The starting design is a 70-residue minibinder modelled against a WG repeat-containing protein from Campylobacter coli, possibly a single domain of it. All structures here, and the effect of every edit, are computed rather than measured.

Target: EFAIEPKFDYVWSFGEGLAAVELNGKYGFIDKNGEFAIEPKFDYVWSFGEGLAAVELNGKWGFIDKNGEFAIEPKFDYVWSFWERLAGVKLNGKWGFIDKSGKIVIESKFDSGGHFSEGLAGVKLNGKWGFIDKNGEFAIKPNFDDAWYFREGLAKVGLNGKYGLIDKSGKIVIEPIFDDIDY

Starting design: MKKAFDLGPLKNNRRYEVRFEDDGKAYLYEKKDGKLTKVLDPIDDVSEVPEDIQDYFKFAVFAYEFLAAQ

This is the structural model for those sequences.
């Protein structure tokens, strides 16, 4: 409750009926009527996705439900949002993936990890990018200097400073000979 | 659409946020002592982003584009 009727420092777009807002350096969420659904108390938040929102509290990341209750207690160094039922989490300097119950599905072992899109996630292992499936098995073995997410069956990949496109089997669709490419 | 993405804590407590504003452009901000300061012109290319946050920036682009397509 505010001592006055303050304006928000920033208001994000709505996701799943709630919008993240910042007030006095803390984050919470408002409903479509502009009322706090979750009072500002977090150091950072992501938008709600798949029923959960990533939140930072006291330097650690966890997830809350739409009532503001922790579904996953703050314990990770960093997290991505849930995409395709899994979320990338950073623990002890390495990336792995959890499910919505907080169970580790893919052990933390990657130098970097993205998010699942079209059933595959780009991950970096020993300095090279490849793609894993939801069981953590490489569908495309680490071989690229850079990788983006899959969309419409294609992903942009970098090799020797050039970019091309691959399909979900790892077949080169456009050879990596361009300085950049939109897909 | 307005979206902001924290690019996570970095070495030496450096903290950055990417904001996608209503003009559709991404702006890089540094967070220091609870204050955000714009530190780059609108981002046209990932190479303009400091190297140690480029992977985080790619995730922010994905999240933004996915939400914009809803």
């Amino acid at each position: 409750e505010f001592a006055i009727e303050p304006k928000f420092d920033y208001v994000w777009s709505f996701g799943e009926g709630l919008a993240a807002v910042e007030l006095n350096g803390k984050y919470g969420f408002i409903d479509k009527n502009g009322e706090f659904a979750i009072e500002p108390k977090f150091d950072y938040v992501w938008s709600f996705g798949e029923g959960l929102a990533a939140v930072e509290l006291n330097g650690k990341w966890g997830f809350i439900d739409k009532n503001g209750e922790f579904a996953i207690e703050p314990k990770f160094d960093y997290v991505w949002s849930f995409w395709e039922r899994l979320a990338g989490v950073k623990l002890n300097g390495k990336w792995g993936f959890i499910d919505k119950s907080g169970k580790i599905v893919i052990e933390s072992k990657f130098d970097s990890g993205g998010h699942f899109s079209e059933g595959l996630a780009g991950v970096k292992l020993n300095g090279k990018w490849g793609f894993i499936d939801k069981n953590g098995e490489f569908a495309i073995k680490p071989n690229f200097d850079d990788a983006w997410y899959f969309r419409e069956g294609l992903a942009k990949v970098g090799l020797n400073g050039k970019y091309g496109l691959i399909d979900k089997s790892g077949k080169i669709v456009i050879e990596p000979i361009f300085d950049d490419i939109d897909y | 659409m307005k979206k902001a993405f924290d690019l996570g804590p970095l070495k030496n407590n450096r903290r950055y946020e990417v904001r996608f504003e209503d003009d559709g452009k991404a702006y890089l901000y540094e967070k220091k002592d609870g204050k955000l300061t714009k530190v780059l012109d609108p981002i046209d290319d990932v190479s303009e982003v400091p190297e140690d946050i480029q992977d985080y920036f790619k995730f922010a682009v994905f999240a933004y584009e996915f939400l914009a397509a809803q």

The binder lies along a surface rich in aromatic side chains. Its N-terminus and first strand run past target W12, S13, Y44, W46 and Y78, while its second strand reaches target Y10 and E56. Its helix covers target W80, W83, H115, W129, W148 and Y149, with salt bridges to target D146 and R151. Each candidate is made from, and compared with, the best design so far, called the template.

Candidate 1 carries K58→E and F62→E in the helix. Binder K58 forms a salt bridge with target D146, hydrogen-bonds to the A147 backbone and rests on W148. Binder F62 lies against target W83, H115 and Y149. Does the variant gain or lose predicted affinity?

Result: It loses predicted affinity, and no reliable pose emerges. A carboxylate at 58 would probably repel target D146, though either edit could contribute.

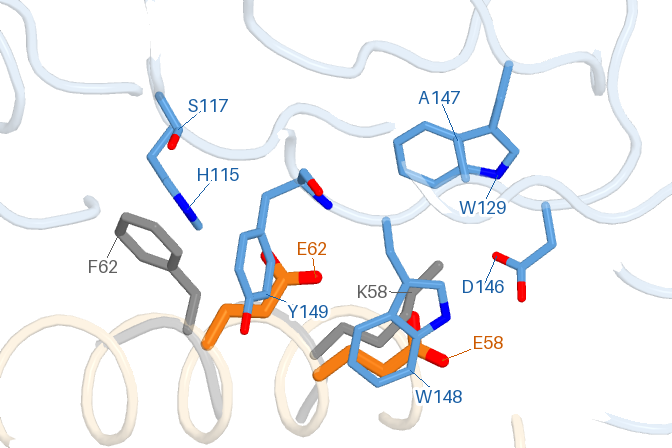
K58→E and F62→E laid onto the template's pose near target H115, D146, W148 and Y149, with old side chains gray, new ones orange and target residues blue. Each close-up shows one of several predicted models, with close polar atoms joined by dashes; some don't hold up in repeat predictions, and the text doesn't count them.

Candidate 2 carries F5→L in the first strand, where the phenylalanine sits against target W46. Is it predicted to be a better binder?

Result: No, a worse one, which the model cannot place with confidence. Leucine is also hydrophobic, so the loss suggests that the size or flat face of the ring matters beside this tryptophan.

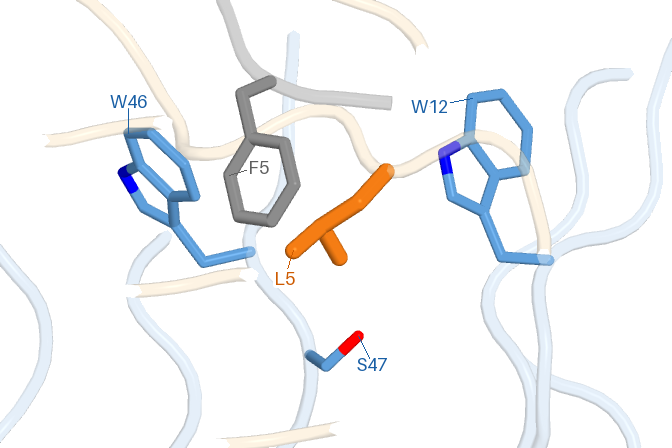
F5→L laid onto the template's pose, with target W12, W46 and S47.

Candidate 3 carries K2→N and E65→W. Binder K2, in the N-terminal loop, hydrogen-bonds through its backbone to target S13. Helix residue E65 hydrogen-bonds to target Y149 and pairs with R151. Do these edits favour or disfavour binding in the model?

Result: They disfavour it, leaving the pose uncertain. Asparagine could keep the backbone bonds, whereas tryptophan cannot form the salt bridge, so position 65 is the likelier, though unproven, cause.

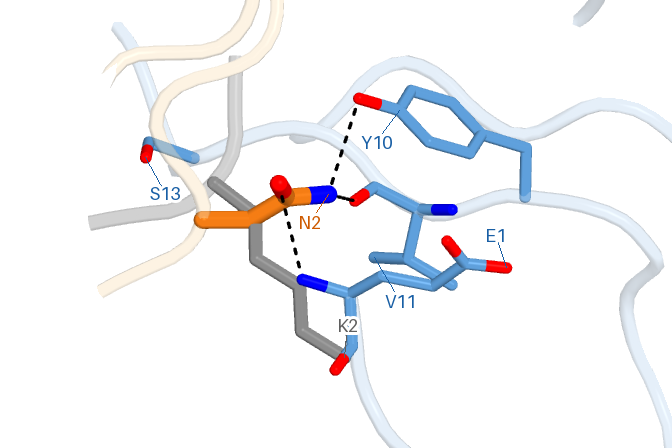
K2→N beside target Y10, V11 and S13.

Candidate 4 carries D6→K and K58→M. Binder D6, in the first strand, touches target Y44 and bonds through its backbone to Y78, while binder K58 pairs with target D146. Does predicted affinity rise or fall?

Result: It falls, with no dependable pose. Methionine has roughly lysine's reach but lacks the charge that suits target D146. The charge reversal at 6 may also play a part.

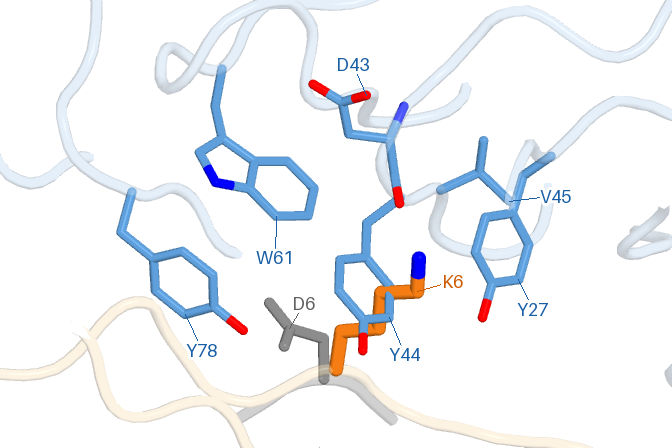
D6→K laid onto the template's pose, with target Y44, W61 and Y78.

Candidate 5 carries E17→A and A63→V. Binder E17, in the second strand, only grazes target Y27 and Y44, and helix residue A63 grazes target W83. Should this make a better binder?

Result: No, a worse one is predicted, and its placement is uncertain. Such faint contacts do not explain the loss, although β-branched valine is generally less suited to a helix than alanine.

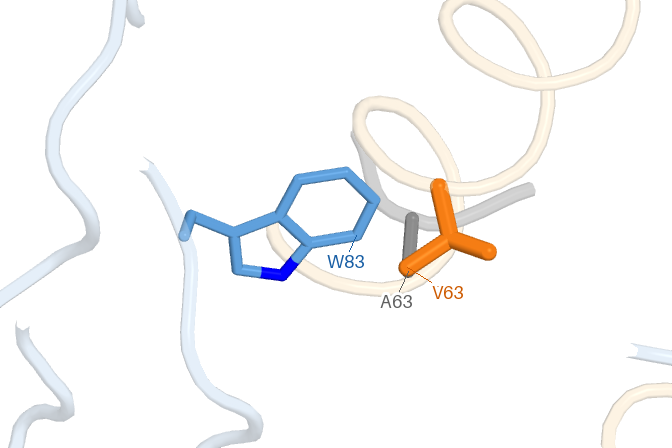
A63→V next to target W83.

Candidate 6 carries K3→E and F62→E. Binder K3, in the first strand, lies against target W12 and S13 and hydrogen-bonds to S47 and the S13 backbone. Binder F62 contacts target W83, H115 and Y149. Is binding predicted to be favoured or disfavoured?

Result: It is strongly favoured in the model, and this candidate becomes the template. Binder E3 keeps target W12 and S47. Binder E62 lies against target W148 and Y149 and hydrogen-bonds to the Y149 backbone, which phenylalanine's side chain cannot do. Binder K58 also gains contact with target W129. The new bond may help anchor the helix, but the credit belongs to the pair. Since F62→E also appears in candidate 1, suspicion there shifts toward K58→E.

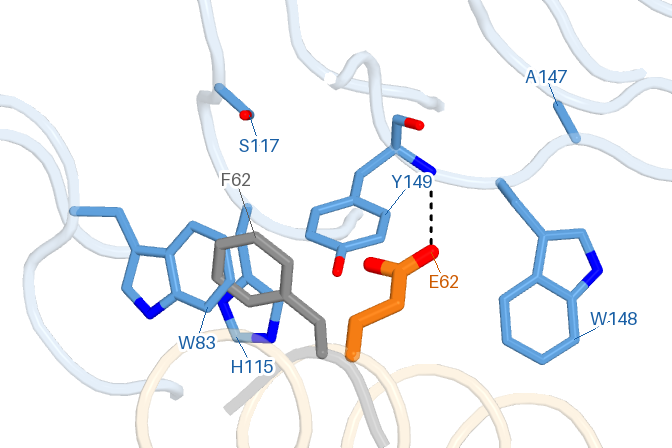
F62→E among target W83, H115, W148 and Y149.

Candidate 7 carries E21→A and A63→L. In the template, second-strand residue E21 just brushes target Y10, and binder A63 brushes target W83 and H115. Is affinity expected to be gained or lost?

Result: A loss is predicted. Binder A21 has no lasting contact, while L63 settles against target W46 and W83. The added hydrophobic contact is no guarantee of improvement, and the contacts leave the cause unclear.

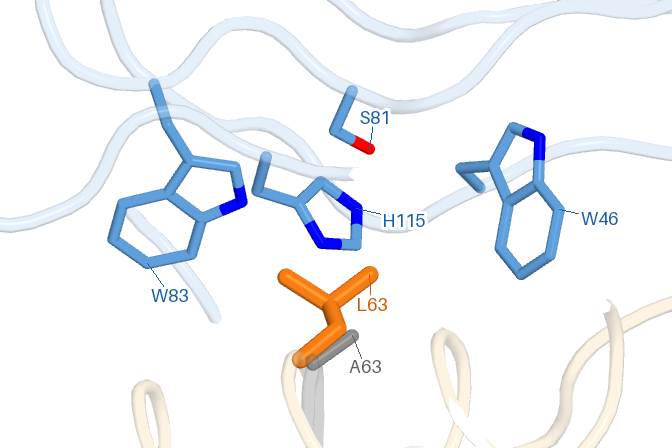
A63→L with target W46, S81, W83 and H115.

Candidate 8 carries R19→K and K58→D. Binder R19, in the second strand, rests on target Y10. Binder K58 lies against target W129 and W148 and bonds to D146 and the A147 backbone. Is this a better binder in the model?

Result: No, a much worse one, without a trustworthy pose. The edit at 19 keeps its charge but gives up arginine's flat guanidinium group. Aspartate at 58 seems the larger insult, being too short to cover the tryptophans and like-charged with target D146.

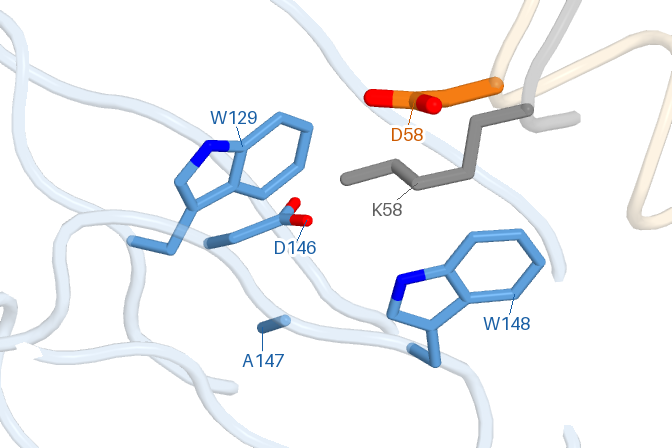
K58→D laid onto the template's pose, with target W129, D146, A147 and W148.

Candidate 9 carries M1→Y and A4→I. The binder's first residue hardly reaches target S13, while A4, in the first strand, touches target W12 and bonds to it through the backbone. Do the edits favour or disfavour predicted binding?

Result: They disfavour it. Binder Y1 lies against target S13, and I4 adds Y10 while keeping both interactions with W12. However, binder E17 loses contact with target Y44, so the extra bulk may shift the strands.

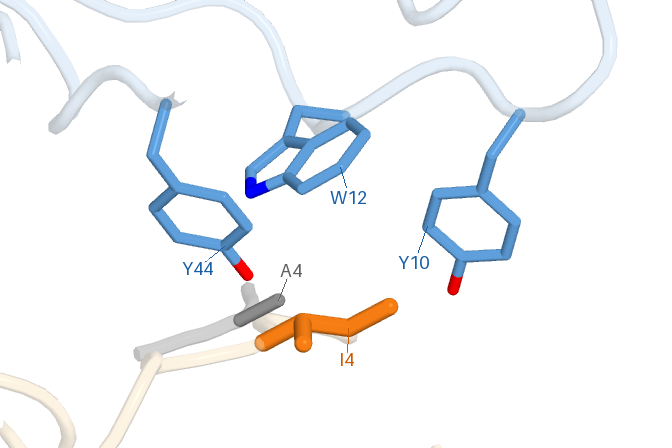
A4→I near target Y10, W12 and Y44.

Candidate 10 carries K58→Y and F66→A in the helix. Binder K58 contacts target W129, D146, A147 and W148, and binder F66 rests on target W83. Does the variant gain or lose affinity in the model?

Result: It loses a great deal of predicted affinity, and no pose is convincing. Tyrosine cannot replace the salt bridge, and alanine probably falls short of target W83. Either could be costly.

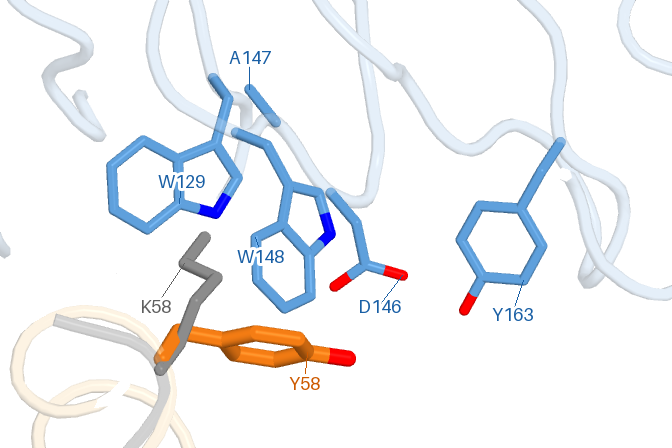
K58→Y with target W129, D146, W148 and Y163.

Candidate 11 carries E17→F and K58→F. In the template, binder E17 lies against target Y44 and hydrogen-bonds to it, while binder K58 bridges to target D146 between two tryptophans. Is a better binder predicted?

Result: No, a far worse one, with an unresolved pose. Both rings remove polar interactions. Aromatic neighbours alone seem a poor reason to choose an aromatic side chain.

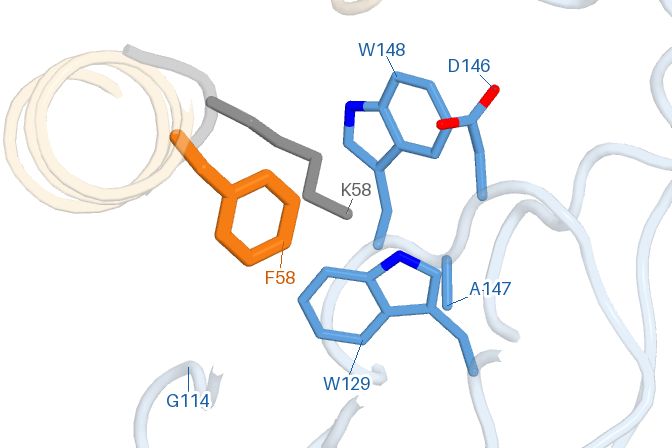
K58→F with target W129, D146, A147 and W148.

Candidate 12 carries L7→F in the first strand, where leucine makes only glancing contact with target Y78. Does the edit favour or disfavour modelled binding?

Result: It does neither, and the template is kept. Binder F7 merely skims target Y78 and W80. Binder Y56 gains contact with target W80, while binder G8 loses its backbone bond to target Y78. Position 7 seems peripheral enough to tolerate the ring.

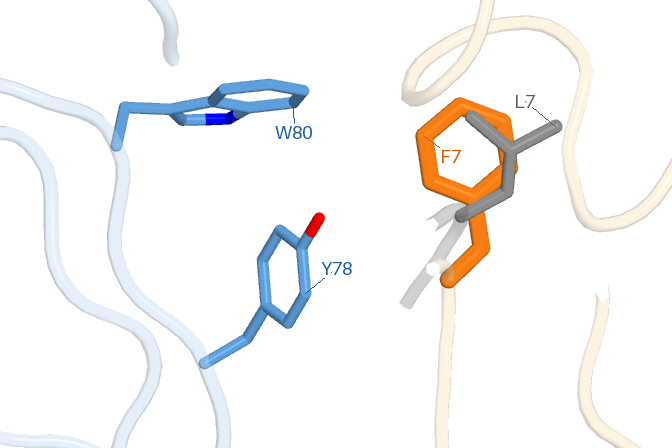
L7→F beside target Y78 and W80.

Candidate 13 carries F59→E and A63→E in the helix. Binder F59 lies across target W80, G113, G114, H115 and W129, with a backbone bond to H115. Binder A63 scarcely meets target W83 and H115. Does predicted affinity go up or down?

Result: Neither; predicted affinity is roughly conserved, and the edits are not carried forward. Binder E59 still touches target W80 and hydrogen-bonds to H115. Binder E63 reaches target W46 and W80 and hydrogen-bonds to S81 and H115. These polar bonds may offset the lost ring contacts.

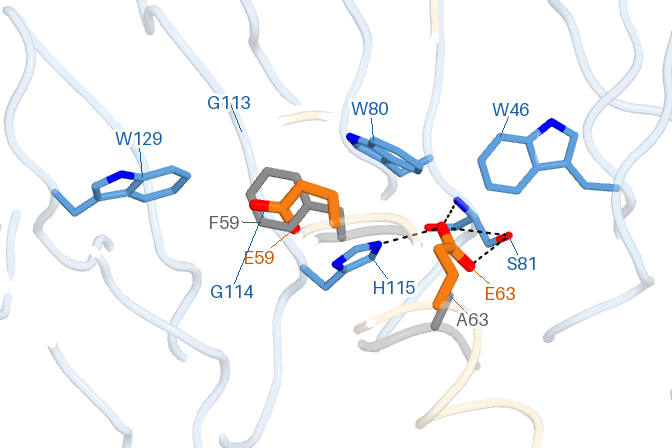
F59→E and A63→E among target W46, W80, S81, H115 and W129.

Candidate 14 carries E3→N and Y56→F. Binder E3 touches target W12 and hydrogen-bonds to S47. Helix residue Y56 lies against target Y78 and W95 and hydrogen-bonds to K90. Does the model make this a better binder?

Result: No, a much worse one. Binder N3 turns to target S13, and binder A4 loses its backbone bond to target W12. Binder F56 contacts target Y78 and W80 but has no hydroxyl to offer K90. Both losses of polar anchoring may matter.

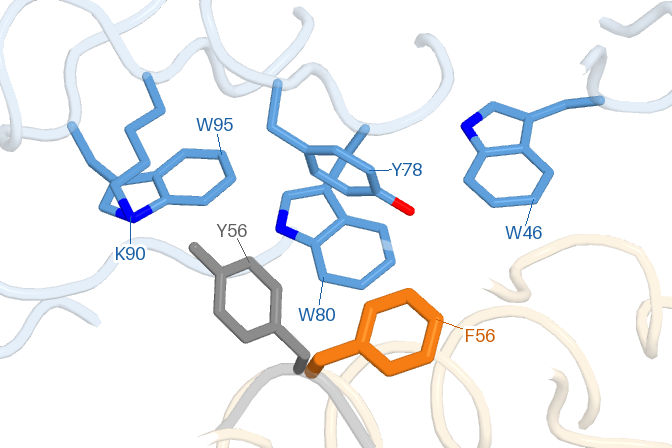
Y56→F with target Y78, W80, K90 and W95.

Candidate 15 carries R15→Q in the second strand, where arginine forms a salt bridge with target E56. Is the edit expected to favour or disfavour binding?

Result: It favours predicted binding and joins the template. Binder Q15 makes no persistent target contact, and binder A4 loses its backbone bond to target W12. The contacts do not explain the gain, but this single edit shows that the salt bridge is dispensable in the model.

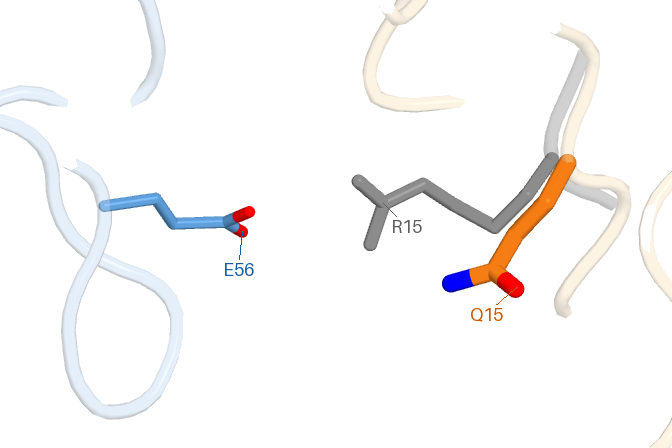
R15→Q opposite target E56.

Candidate 16 carries D6→E and F66→R. Binder D6 touches target Y44, bonds through its backbone to Y78 and sits near the like charge of E56. Binder F66 rests on target W83. Does the variant gain or lose predicted affinity?

Result: It gains, and both edits enter the template. Binder E6 keeps the aspartate's contacts, including the nearby like charge, and also reaches target W46. Binder R66 keeps target W83, adds S117 and Y149, and hydrogen-bonds to the F116 backbone. Arginine can lie against rings while donating hydrogen bonds, which plausibly suits this site, although neither edit is tested alone.

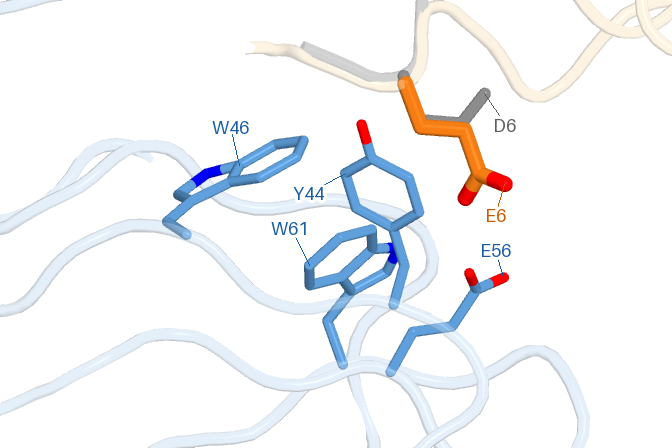
D6→E with target Y44, W46, E56 and W61.

Candidate 17 carries E3→D and R19→M. Binder E3 hydrogen-bonds to target S47, and binder R19 now both rests on target Y10 and pairs with E22. Is the predicted binder a better one?

Result: No, it is far worse. The shorter D3 bonds to target S13 instead of S47, and M19 keeps Y10 but loses the salt bridge. Binder K2 and E21 also lose hydrogen bonds to target S13 and Y10 respectively. Reach at 3 and charge at 19 may both help hold the strands in place.

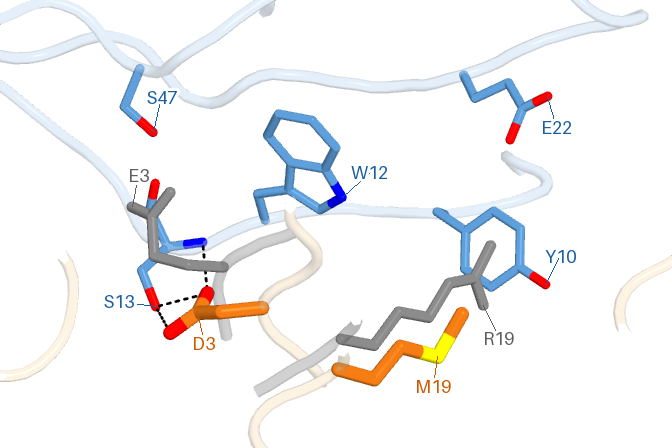
E3→D and R19→M with target Y10, S13, E22 and S47.

Candidate 18 carries E3→N and E62→F. Binder E3 bonds to target S47, while binder E62 lies against target W148 and Y149 and bonds to the Y149 backbone. Do the edits favour or disfavour binding in the model?

Result: They disfavour it. Binder N3 keeps the bond to target S47 this time. Binder F62 contacts target H115, S117 and Y149, giving up W148 and the backbone bond, and binder R66 loses target S117. This fits a preference for glutamate at 62, though the lost charge at 3 could also count.

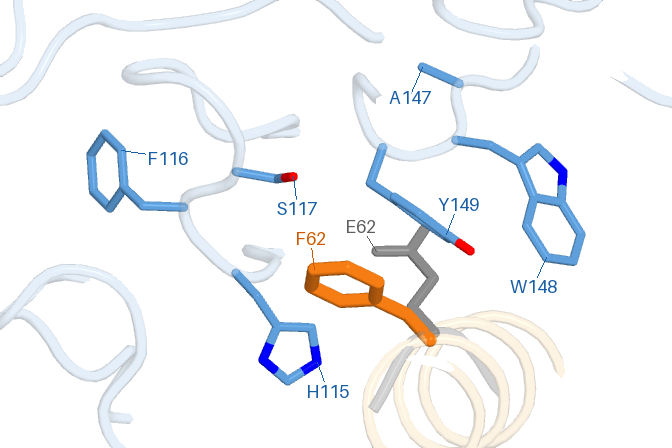
E62→F among target H115, S117, W148 and Y149.

The best design overall is candidate 16, which carries K3→E, D6→E, R15→Q, F62→E and F66→R. It is predicted to bind far better than the starting design, with a confidently modelled interface.

Final design: MKEAFELGPLKNNRQYEVRFEDDGKAYLYEKKDGKLTKVLDPIDDVSEVPEDIQDYFKFAVEAYERLAAQ

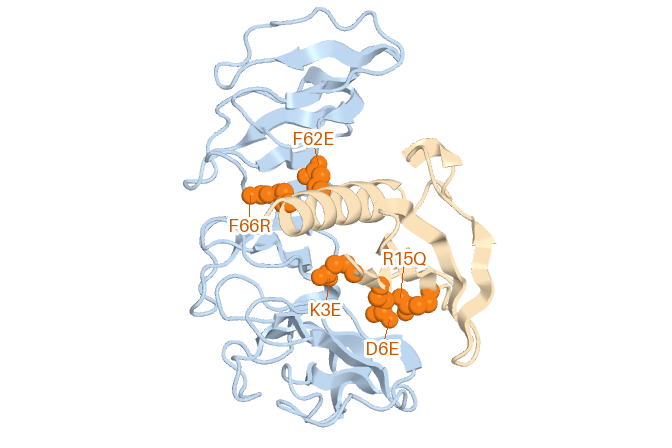
The final complex, with the target pale blue, the binder pale orange and the side chains that differ from the start as orange spheres.

Against this target, the predictions favour side chains that lie against aromatic rings while also reaching a polar partner. On the binder's helix, that means lysine at 58 for target W129, W148 and D146, glutamate at 62 for the target Y149 backbone, and arginine at 66 for target W83 and the F116 backbone. They also favour keeping binder Y56 for target Y78 and K90, and binder E65 for target Y149 and R151. Binder F59 covers target W80 and H115, although glutamates at 59 and 63 together do about as well.

On the strands, the predictions favour glutamate at 3 for target S47, phenylalanine at 5 for target W46, glutamate at 6 and 17 for target Y44, and arginine at 19 for target Y10 and E22. Glutamine is preferred to arginine at 15, and position 7 accepts leucine or phenylalanine.

They argue against replacing binder K58, since every candidate that does so fares worse, and against shortening binder E3, swapping binder F5 for leucine, or adding hydrophobic bulk at 4 or 63 simply to make more contact. Of these preferences, only those at 5, 7 and 15 rest on single edits; the others are inferred from pairs.